Side-chain recognition between a nanobody and S100 beta

The target was S100 calcium binding protein, beta (neural), from Cichlidae: MMTDLETSMATIIAVFQKYSEREGDKHKLKKGELKDLLHDELPDLMASVNDQAALDSLMESLDTDGDAECNFQEFMAFIATVTVCCHEFFKDEHE

The starting nanobody, numbered sequentially along its chain, was: QVQLQESGGGLVQPGGSLRLSCAASGLTSIFSIMSWYRQAPGKERELVATTLRFLGLTQYADSVKGRFTISRDNAKNTVSLQMNSLKPEDTAVYYCNLRDFPGGGRYEYWGQGTQVTVSS

In silico complex, binder last:
Amino acid sequence: MMTDLETSMATIIAVFQKYSEREGDKHKLKKGELKDLLHDELPDLMASVNDQAALDSLMESLDTDGDAECNFQEFMAFIATVTVCCHEFFKDEHE
Amino acid sequence: QVQLQESGGGLVQPGGSLRLSCAASGLTSIFSIMSWYRQAPGKERELVATTLRFLGLTQYADSVKGRFTISRDNAKNTVSLQMNSLKPEDTAVYYCNLRDFPGGGRYEYWGQGTQVTVSS
């Protein structure tokens, strides 16, 4: 029986693979696949976004090596950044 | 490197309104929190209102809920604080704060502050 953390990690991997397998290099997300992932898997968060220009800039910044694709390491860095930023925001309630 | 410039402070009668603005110059990521803090003489700096850029979430101190509204203009990289129904206890120096998390790092910037005085 997997712990909640182990399950969460496995789910993150499975979600990445679900979208990366669609076209081209099946181990990387194309810009369109990443956009689909964000829209379909983070709908509540994306529905709150009111800065489409900033979202487009995010999509561009995730291509850190300039190949127009997002590898798993870049995807995990994105997940970590979002999580840290959200954690900081909710921490403000205790101050 | 980021710099913050506040404006809009001043003197107002109780019950009046003011609008503060804070413009951020330099590169900021969408993973950023912009906040207003205030500090009255002899008191600790306290959080007034805060917004998470990426998700558009907002939070307010209980003492200002329903009276103050934080908003942002992404094209101008500006955050504003609309302050209505002002009370003498709102008198303080108001500071703009930015916390930016590019690539998971944490960088914090403060403005110089703008004085708000609500005369009794």

All structures and outcomes were computed from predicted complexes, and none was measured.

The first trial made the swap Arg106Lys in the binder's CDR3, where arginine formed a salt bridge with the target's Glu88. The design ranked about the same, and the starting nanobody remained the baseline. Lysine kept the bridge and lay against Glu88, suggesting that either positive side chain could serve.

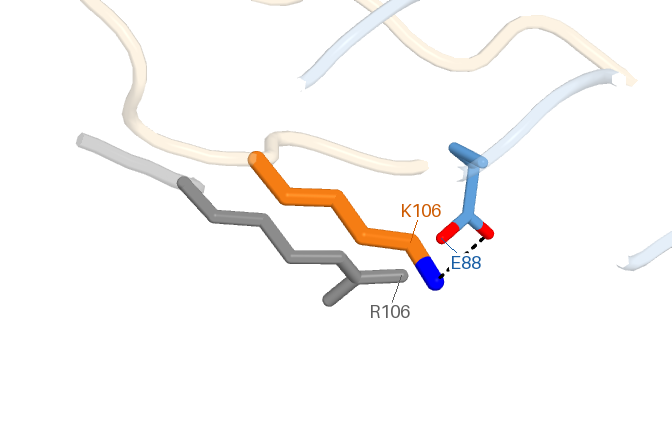
Arg106Lys beside the target's Glu88, with the old side chain gray, the new one orange and target residues blue. Only one of the repeated predictions is pictured each time, with dashes for its possible hydrogen bonds; the text counts only contacts that most of the models share.

The second trial combined Ile30Val and Phe31Thr in CDR1, Phe54Tyr in CDR2 and Gly103Gln in CDR3. On the target, Ile30 had touched Leu58, and Phe31 had covered Leu58, Phe78, Thr81, Val82 and Cys85, while Phe54 and Gly103 only grazed Val49 and Thr81. The ranking was essentially unchanged, so the baseline stood. Thr31 gave up Leu58 and Phe78, but Tyr54 reached Asp44, Leu45, Val82 and Cys86, Val30 moved to Leu45 and Val49, and Gln103 met Ala77. Gains and losses may have cancelled.

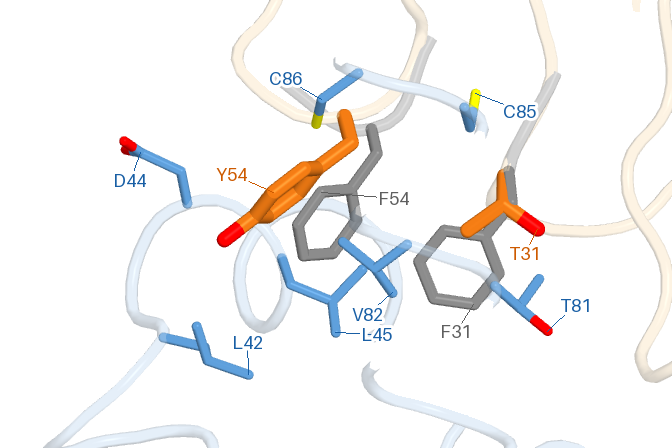
Phe54Tyr and Phe31Thr near the target's Leu45, Val82 and Cys85, with the old binder overlaid on the new pose.

Next came Thr58Ile in CDR2 and Gly104Ala in CDR3. Thr58 had brushed the target's Phe89, and the Gly104 backbone had hydrogen-bonded to its Thr81. The pair made no appreciable difference and was dropped. Ile58 stayed peripheral, while Ala104 lost the hydrogen bond and hardly met Thr81.

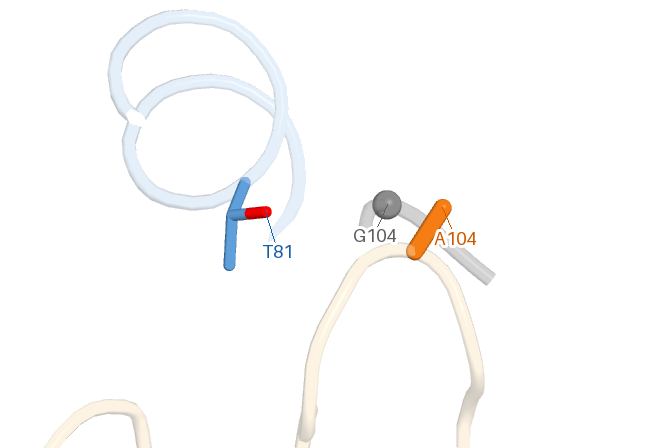
Gly104Ala beside the target's Thr81.

The fourth trial paired Ile30Val with Arg53Leu, replacing one residue that rested on the target's Leu58 and another, in CDR2, that skimmed its Ala54. This design ranked level with the baseline and was not kept. Val30 and Leu53 made only faint contact with the target's Leu45 and Ser48, although the binder's Leu52 gained Cys85. The lost Ile30 contact seemed dispensable in this setting.

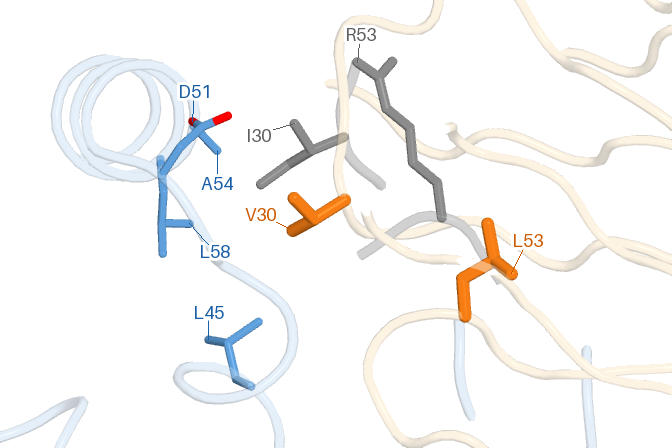
Ile30Val and Arg53Leu near the target's Leu45, Asp51, Ala54 and Leu58.

The fifth trial made Phe54Ile, Leu55Phe and Leu57Gly in CDR2, with Gly105Ile in CDR3. Phe54 had grazed the target's Val49, Leu55 had lain on Leu45, and Leu57 on Phe89 and Phe90; Gly105 had no lasting contact. The design ranked better and became the baseline. Ile54 settled on Leu45, and Phe55 spread across Asp44, Leu45 and Cys86, its backbone hydrogen-bonding to Ser48. Gly57 surrendered most of the leucine's contact and Ile105 made none, but the binder's Thr50 gained a hydrogen bond to Asp92. Fuller coverage of the nonpolar surface around Leu45 plausibly helped, though no single swap could be credited.

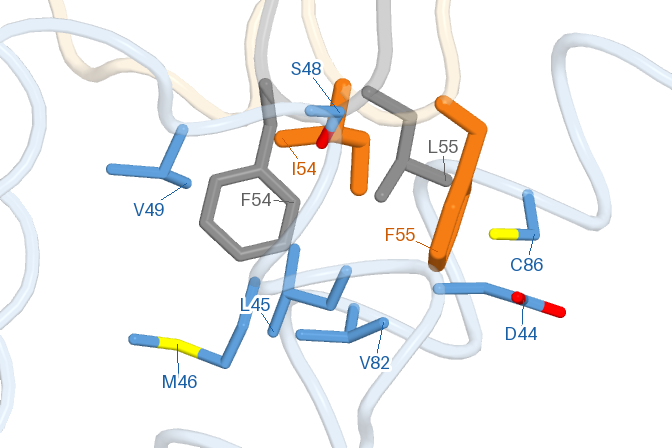
Phe54Ile and Leu55Phe near the target's Asp44, Leu45, Ser48 and Cys86.

The sixth trial introduced Ser35Asp in CDR1 and Arg99Asp, Phe101Pro and Arg106Phe in CDR3. Ser35 had been at the edge of the target's Asp92. Both arginines had formed salt bridges with Glu88, Arg99 also with Asp92, and Phe101 had covered Val84, Cys85 and Glu88. The design ranked far worse and was discarded. No reliable pose emerged, but replacing positive charges and adding negative ones opposite an acidic surface was a likely cause, as was removing the Phe101 ring.

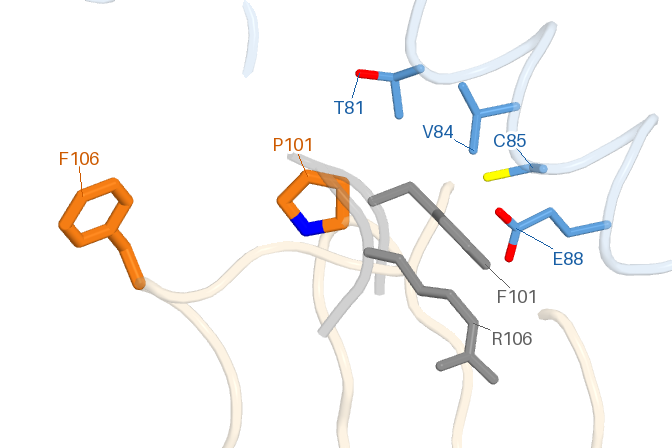
Phe101Pro and Arg106Phe, shown with the target's Thr81, Val84, Cys85 and Glu88.

In the seventh trial, Ile54Phe and Phe55Leu restored the starting residues at two positions that now met the target's Leu45, with Phe55 also touching Asp44 and Cys86. The result ranked worse, and the baseline held. Phe54 merely brushed Ser48, while Leu55 kept only Leu45 and lost the backbone hydrogen bond. This showed that the Ile54 and Phe55 pair mattered, without separating the two.

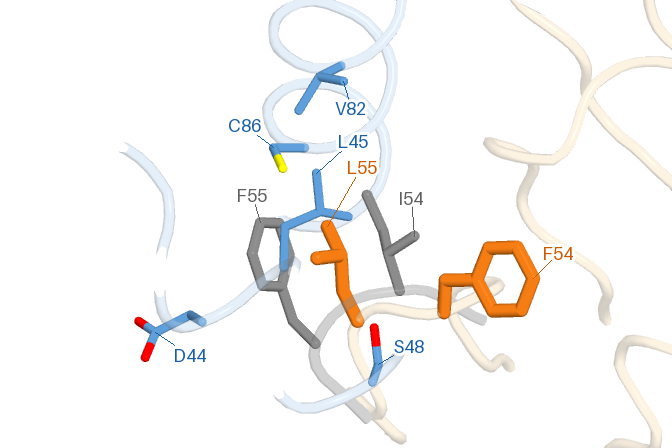
Phe55Leu and Ile54Phe near the target's Asp44, Leu45, Ser48 and Cys86.

The eighth trial tested Ile30Tyr, Ile54Thr, Phe55Tyr and Gly104Tyr. Ile30 then rested on the target's Ala54, Ile54 and Phe55 shared Leu45, and Gly104 lay loosely by Ala80, Thr81 and Val84. The design ranked worse and was set aside. Tyr30 reached Val49 and Leu58, and Tyr104 covered Ala77, Ala80 and Thr81. Thr54 and Tyr55 retained their predecessors' packing, but the backbone bond to Ser48 disappeared. Added hydroxyls may have suited the nonpolar Leu45 patch poorly, although the contacts did not settle the cause.

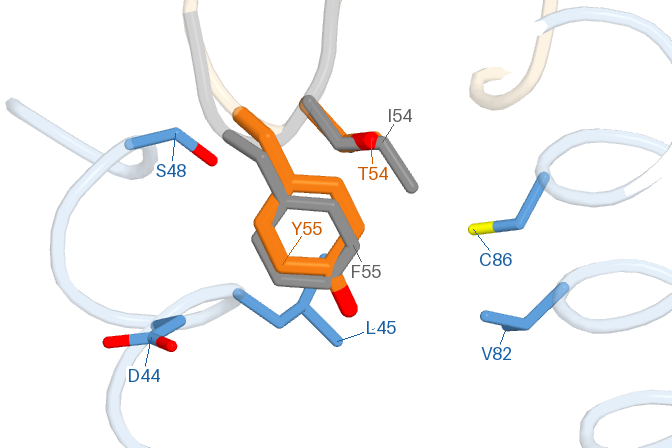
Phe55Tyr and Ile54Thr near the target's Asp44, Leu45, Ser48 and Cys86.

The ninth trial made Gly104Ala alone, at the glycine that skirted the target's Ala80, Thr81 and Val84. It ranked better and was carried forward. Ala104 fitted against Ala80 and Thr81 and hydrogen-bonded to Thr81 through its backbone, while similar bonds from the binder's Phe101 and Gly103 were lost. The methyl group probably filled a small gap against the helix. The same swap had brought no gain in the third trial, alongside Thr58Ile on the starting design, so its value apparently depended on context.

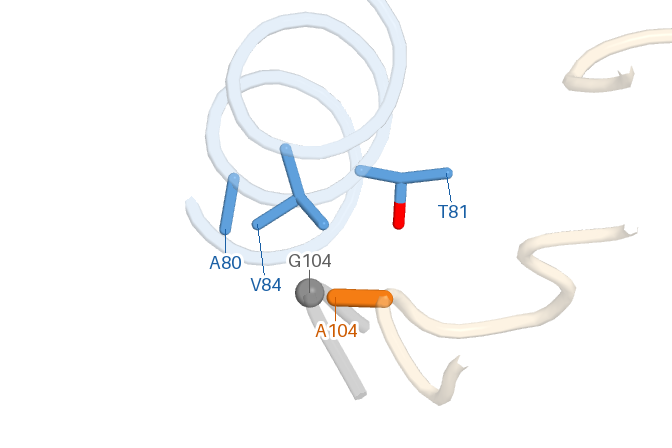
Gly104Ala near the target's Ala80, Thr81 and Val84.

The tenth trial combined Thr28Ile and Ser32Asn in CDR1 with Phe55Leu and Arg106Glu. Thr28 had no persistent contact, and Ser32 grazed the target's Cys85. Phe55 by now spanned Asp44, Leu45, Val82 and Cys86, and Arg106 paired with Glu88. The design ranked far worse and was not retained. The CDR1 contacts were unchanged, but Leu55 lost Val82 and Cys86, Glu106 put a negative charge beside Glu88, and the binder's Thr50 let go of Asp92. Repulsion and thinner packing were both plausible causes.

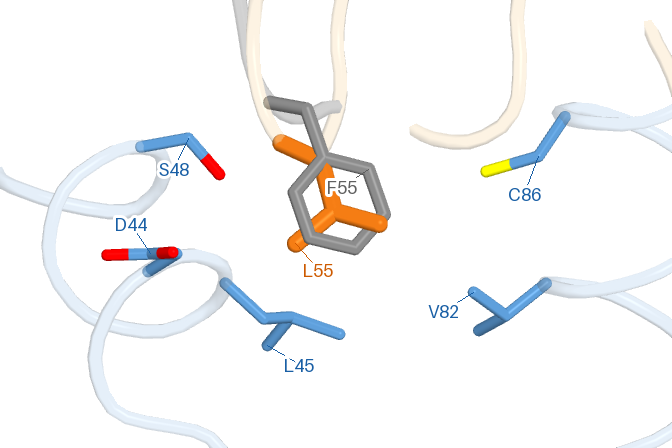
Phe55Leu near the target's Asp44, Leu45, Ser48, Val82 and Cys86.

The eleventh trial joined Phe55Leu to Thr58Pro, changing the ring over the target's Leu45 patch and the threonine at the fringe of its Phe89. The ranking was far worse, leaving the baseline in place. Leu55 held Leu45 and Cys86 but lost Asp44, Val82 and the bond to Ser48, and Pro58 made no stable contact. Leucine again seemed too small for the patch, and proline may also have strained the CDR2 backbone.

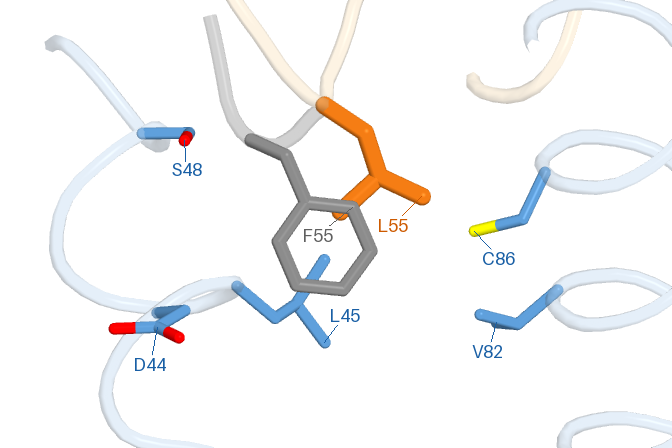
Phe55Leu among the target's Asp44, Leu45, Ser48, Val82 and Cys86.

The twelfth trial made Ser35Asp and Gly57Asp, at residues that had lightly touched the target's Asp92 and Phe89, respectively. The design ranked far worse and was dropped. Asp57 lay against Phe89 and Phe90, Asp35 had no steady partner, and the binder's Leu47 and Thr50 both lost Asp92. The carboxylates may have repelled this acidic stretch of the target, or been costly to strip of water beside aromatic rings.

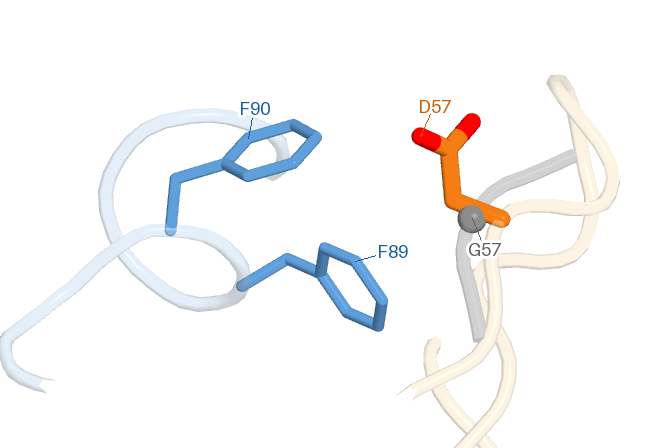
Gly57Asp near the target's Phe89 and Phe90, with the old binder overlaid on the new pose.

The thirteenth trial paired Ser32Asn with Thr58Ile, at residues that only skimmed the target's Cys85 and Phe89. This design ranked better and became the baseline. Asn32 and Ile58 touched the same residues just as lightly, so the contacts did not explain the gain. Each swap had appeared earlier in a design that did not improve, and neither was tested alone.

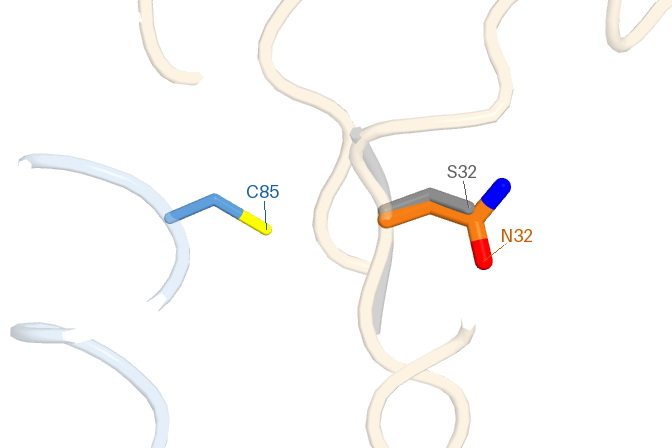
Ser32Asn beside the target's Cys85.

The fourteenth trial made Phe31Tyr, Ile54Leu, Gly57Asn and Arg106Ser. Phe31 had sat against the target's Phe78, Thr81, Val82 and Cys85, Ile54 against Leu45 and Gly57 near Phe89, while Arg106 bridged to Glu88. The variant ranked far worse and was rejected. Tyr31 kept only Thr81, Leu54 slipped off Leu45, and Ser106 left Glu88 without that partner, although Asn57 gained contact with Phe89. Losing nonpolar packing and a salt bridge together probably outweighed that gain.

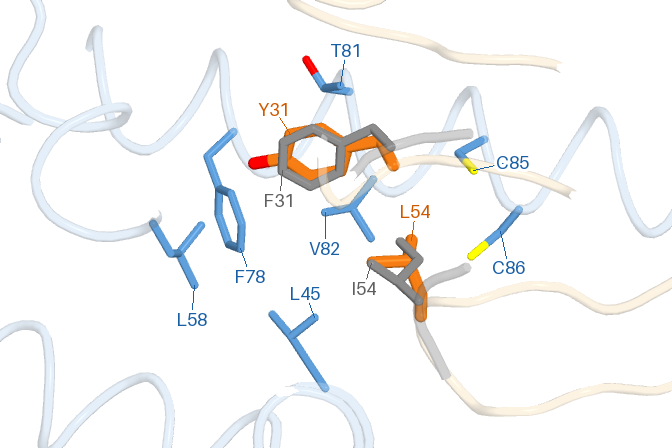
Phe31Tyr and Ile54Leu near the target's Leu45, Phe78, Thr81, Val82 and Cys85.

The fifteenth trial comprised Asn32Val, Leu52Pro, Ile54Tyr and Arg99Lys. Asn32 had brushed the target's Cys85, Leu52 had rested on Cys85 and Phe89, Ile54 had met Leu45, and Arg99 had bridged Glu88 and Asp92. The design ranked far worse, and the baseline stayed. The pose was too uncertain to interpret. Proline might have distorted CDR2, and lysine might have spanned the acidic pair less well than arginine's broad guanidinium group.

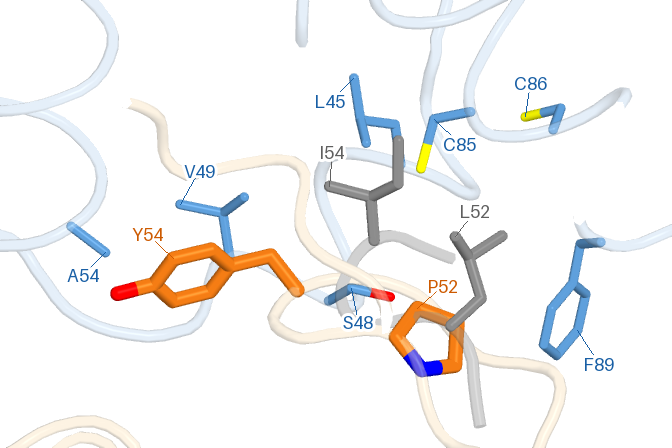
Ile54Tyr and Leu52Pro, shown with the target's Leu45, Cys85 and Phe89.

The sixteenth trial tried Ile30Asp, Phe31Tyr, Phe55His and Ile58Val. Ile30 had touched the target's Ala54 and Leu58, the phenylalanines had covered the surfaces around Phe78 and Leu45, and Ile58 had grazed Phe89. It ranked far worse and was not adopted. Asp30 traded its packing for a hydrogen bond to the target's Ser57, Tyr31 gained Leu58 but lost Cys85, and His55 only brushed Asp44 and Ser48. Val58 remained peripheral. More polar side chains appeared to be poor substitutes on this largely hydrophobic surface.

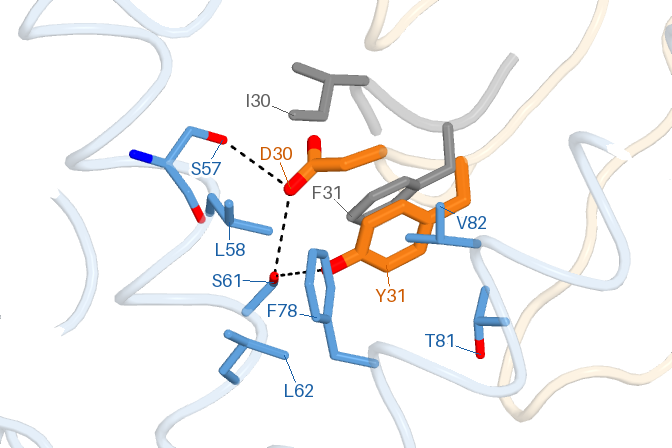
Phe31Tyr and Ile30Asp near the target's Ser57, Leu58, Phe78 and Val82.

The seventeenth trial combined Leu52Asp and Phe55Leu. Leu52 had lain on the target's Cys85 and Phe89, and Phe55 across Asp44, Leu45, Val82 and Cys86. The design ranked far worse, so the baseline was retained. Asp52 kept only Phe89, Leu55 lost Leu45 and Val82, and the binder's Arg53 lost its salt bridge to Asp51 and its hydrogen bond to the Ser48 backbone. A charge at a nonpolar contact, together with the smaller residue at 55, probably loosened CDR2.

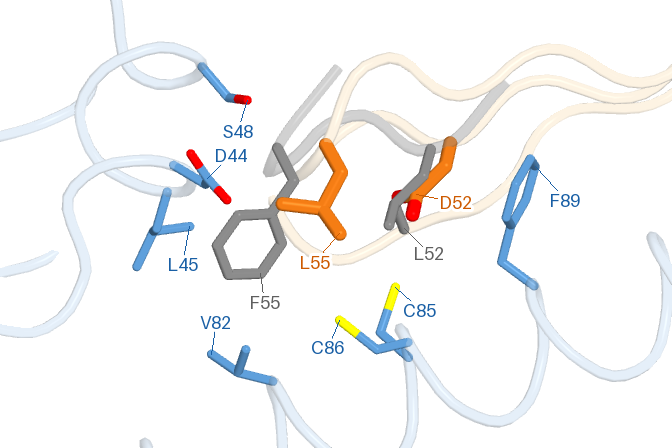
Phe55Leu and Leu52Asp near the target's Leu45, Val82, Cys85 and Phe89.

The best design overall came from the thirteenth trial and carried Ser32Asn, Phe54Ile, Leu55Phe, Leu57Gly, Thr58Ile, Gly104Ala and Gly105Ile. It ranked far better than the start, with a confidently predicted interface.

Its sequence was: QVQLQESGGGLVQPGGSLRLSCAASGLTSIFNIMSWYRQAPGKERELVATTLRIFGGIQYADSVKGRFTISRDNAKNTVSLQMNSLKPEDTAVYYCNLRDFPGAIRYEYWGQGTQVTVSS

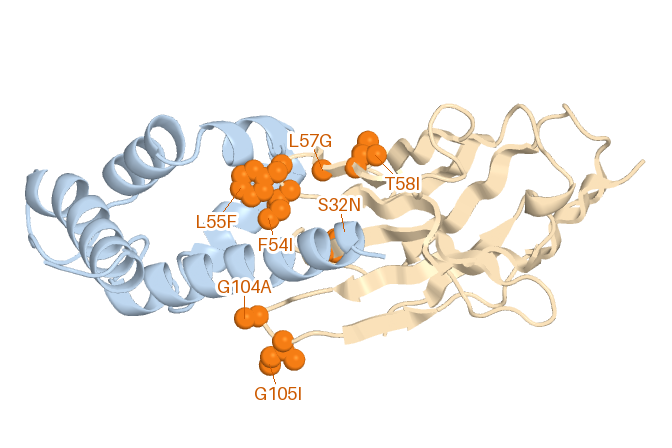
The final complex, with the target pale blue, the binder pale orange and side chains that differ from the start as orange spheres.

The predictions favored a binder that covered the target's nonpolar helical surface and met its acidic edge with positive charge. The binder's Ile54 and Phe55 served the patch around Leu45, with the ring extending to Val82 and Cys86. Phe31 covered Phe78, Thr81, Val82 and Cys85, Leu52 joined Cys85 to Phe89, and Phe101 lay over Val84 and Cys85. Alanine at 104 suited the close approach to Thr81, the only gain traced to a single swap. At the acidic edge, Arg99 paired with the target's Glu88 and Asp92, Thr50 hydrogen-bonded to Asp92, and arginine or lysine at 106 answered Glu88.

The predictions disfavored designs with acidic residues at binder positions 35, 52, 57, 99 or 106, proline at 52, 58 or 101, or tyrosine at 31, although each of these was tested only alongside other swaps. The most consistent pattern concerned position 55: every design that replaced its phenylalanine, whether with leucine, tyrosine or histidine, ranked worse.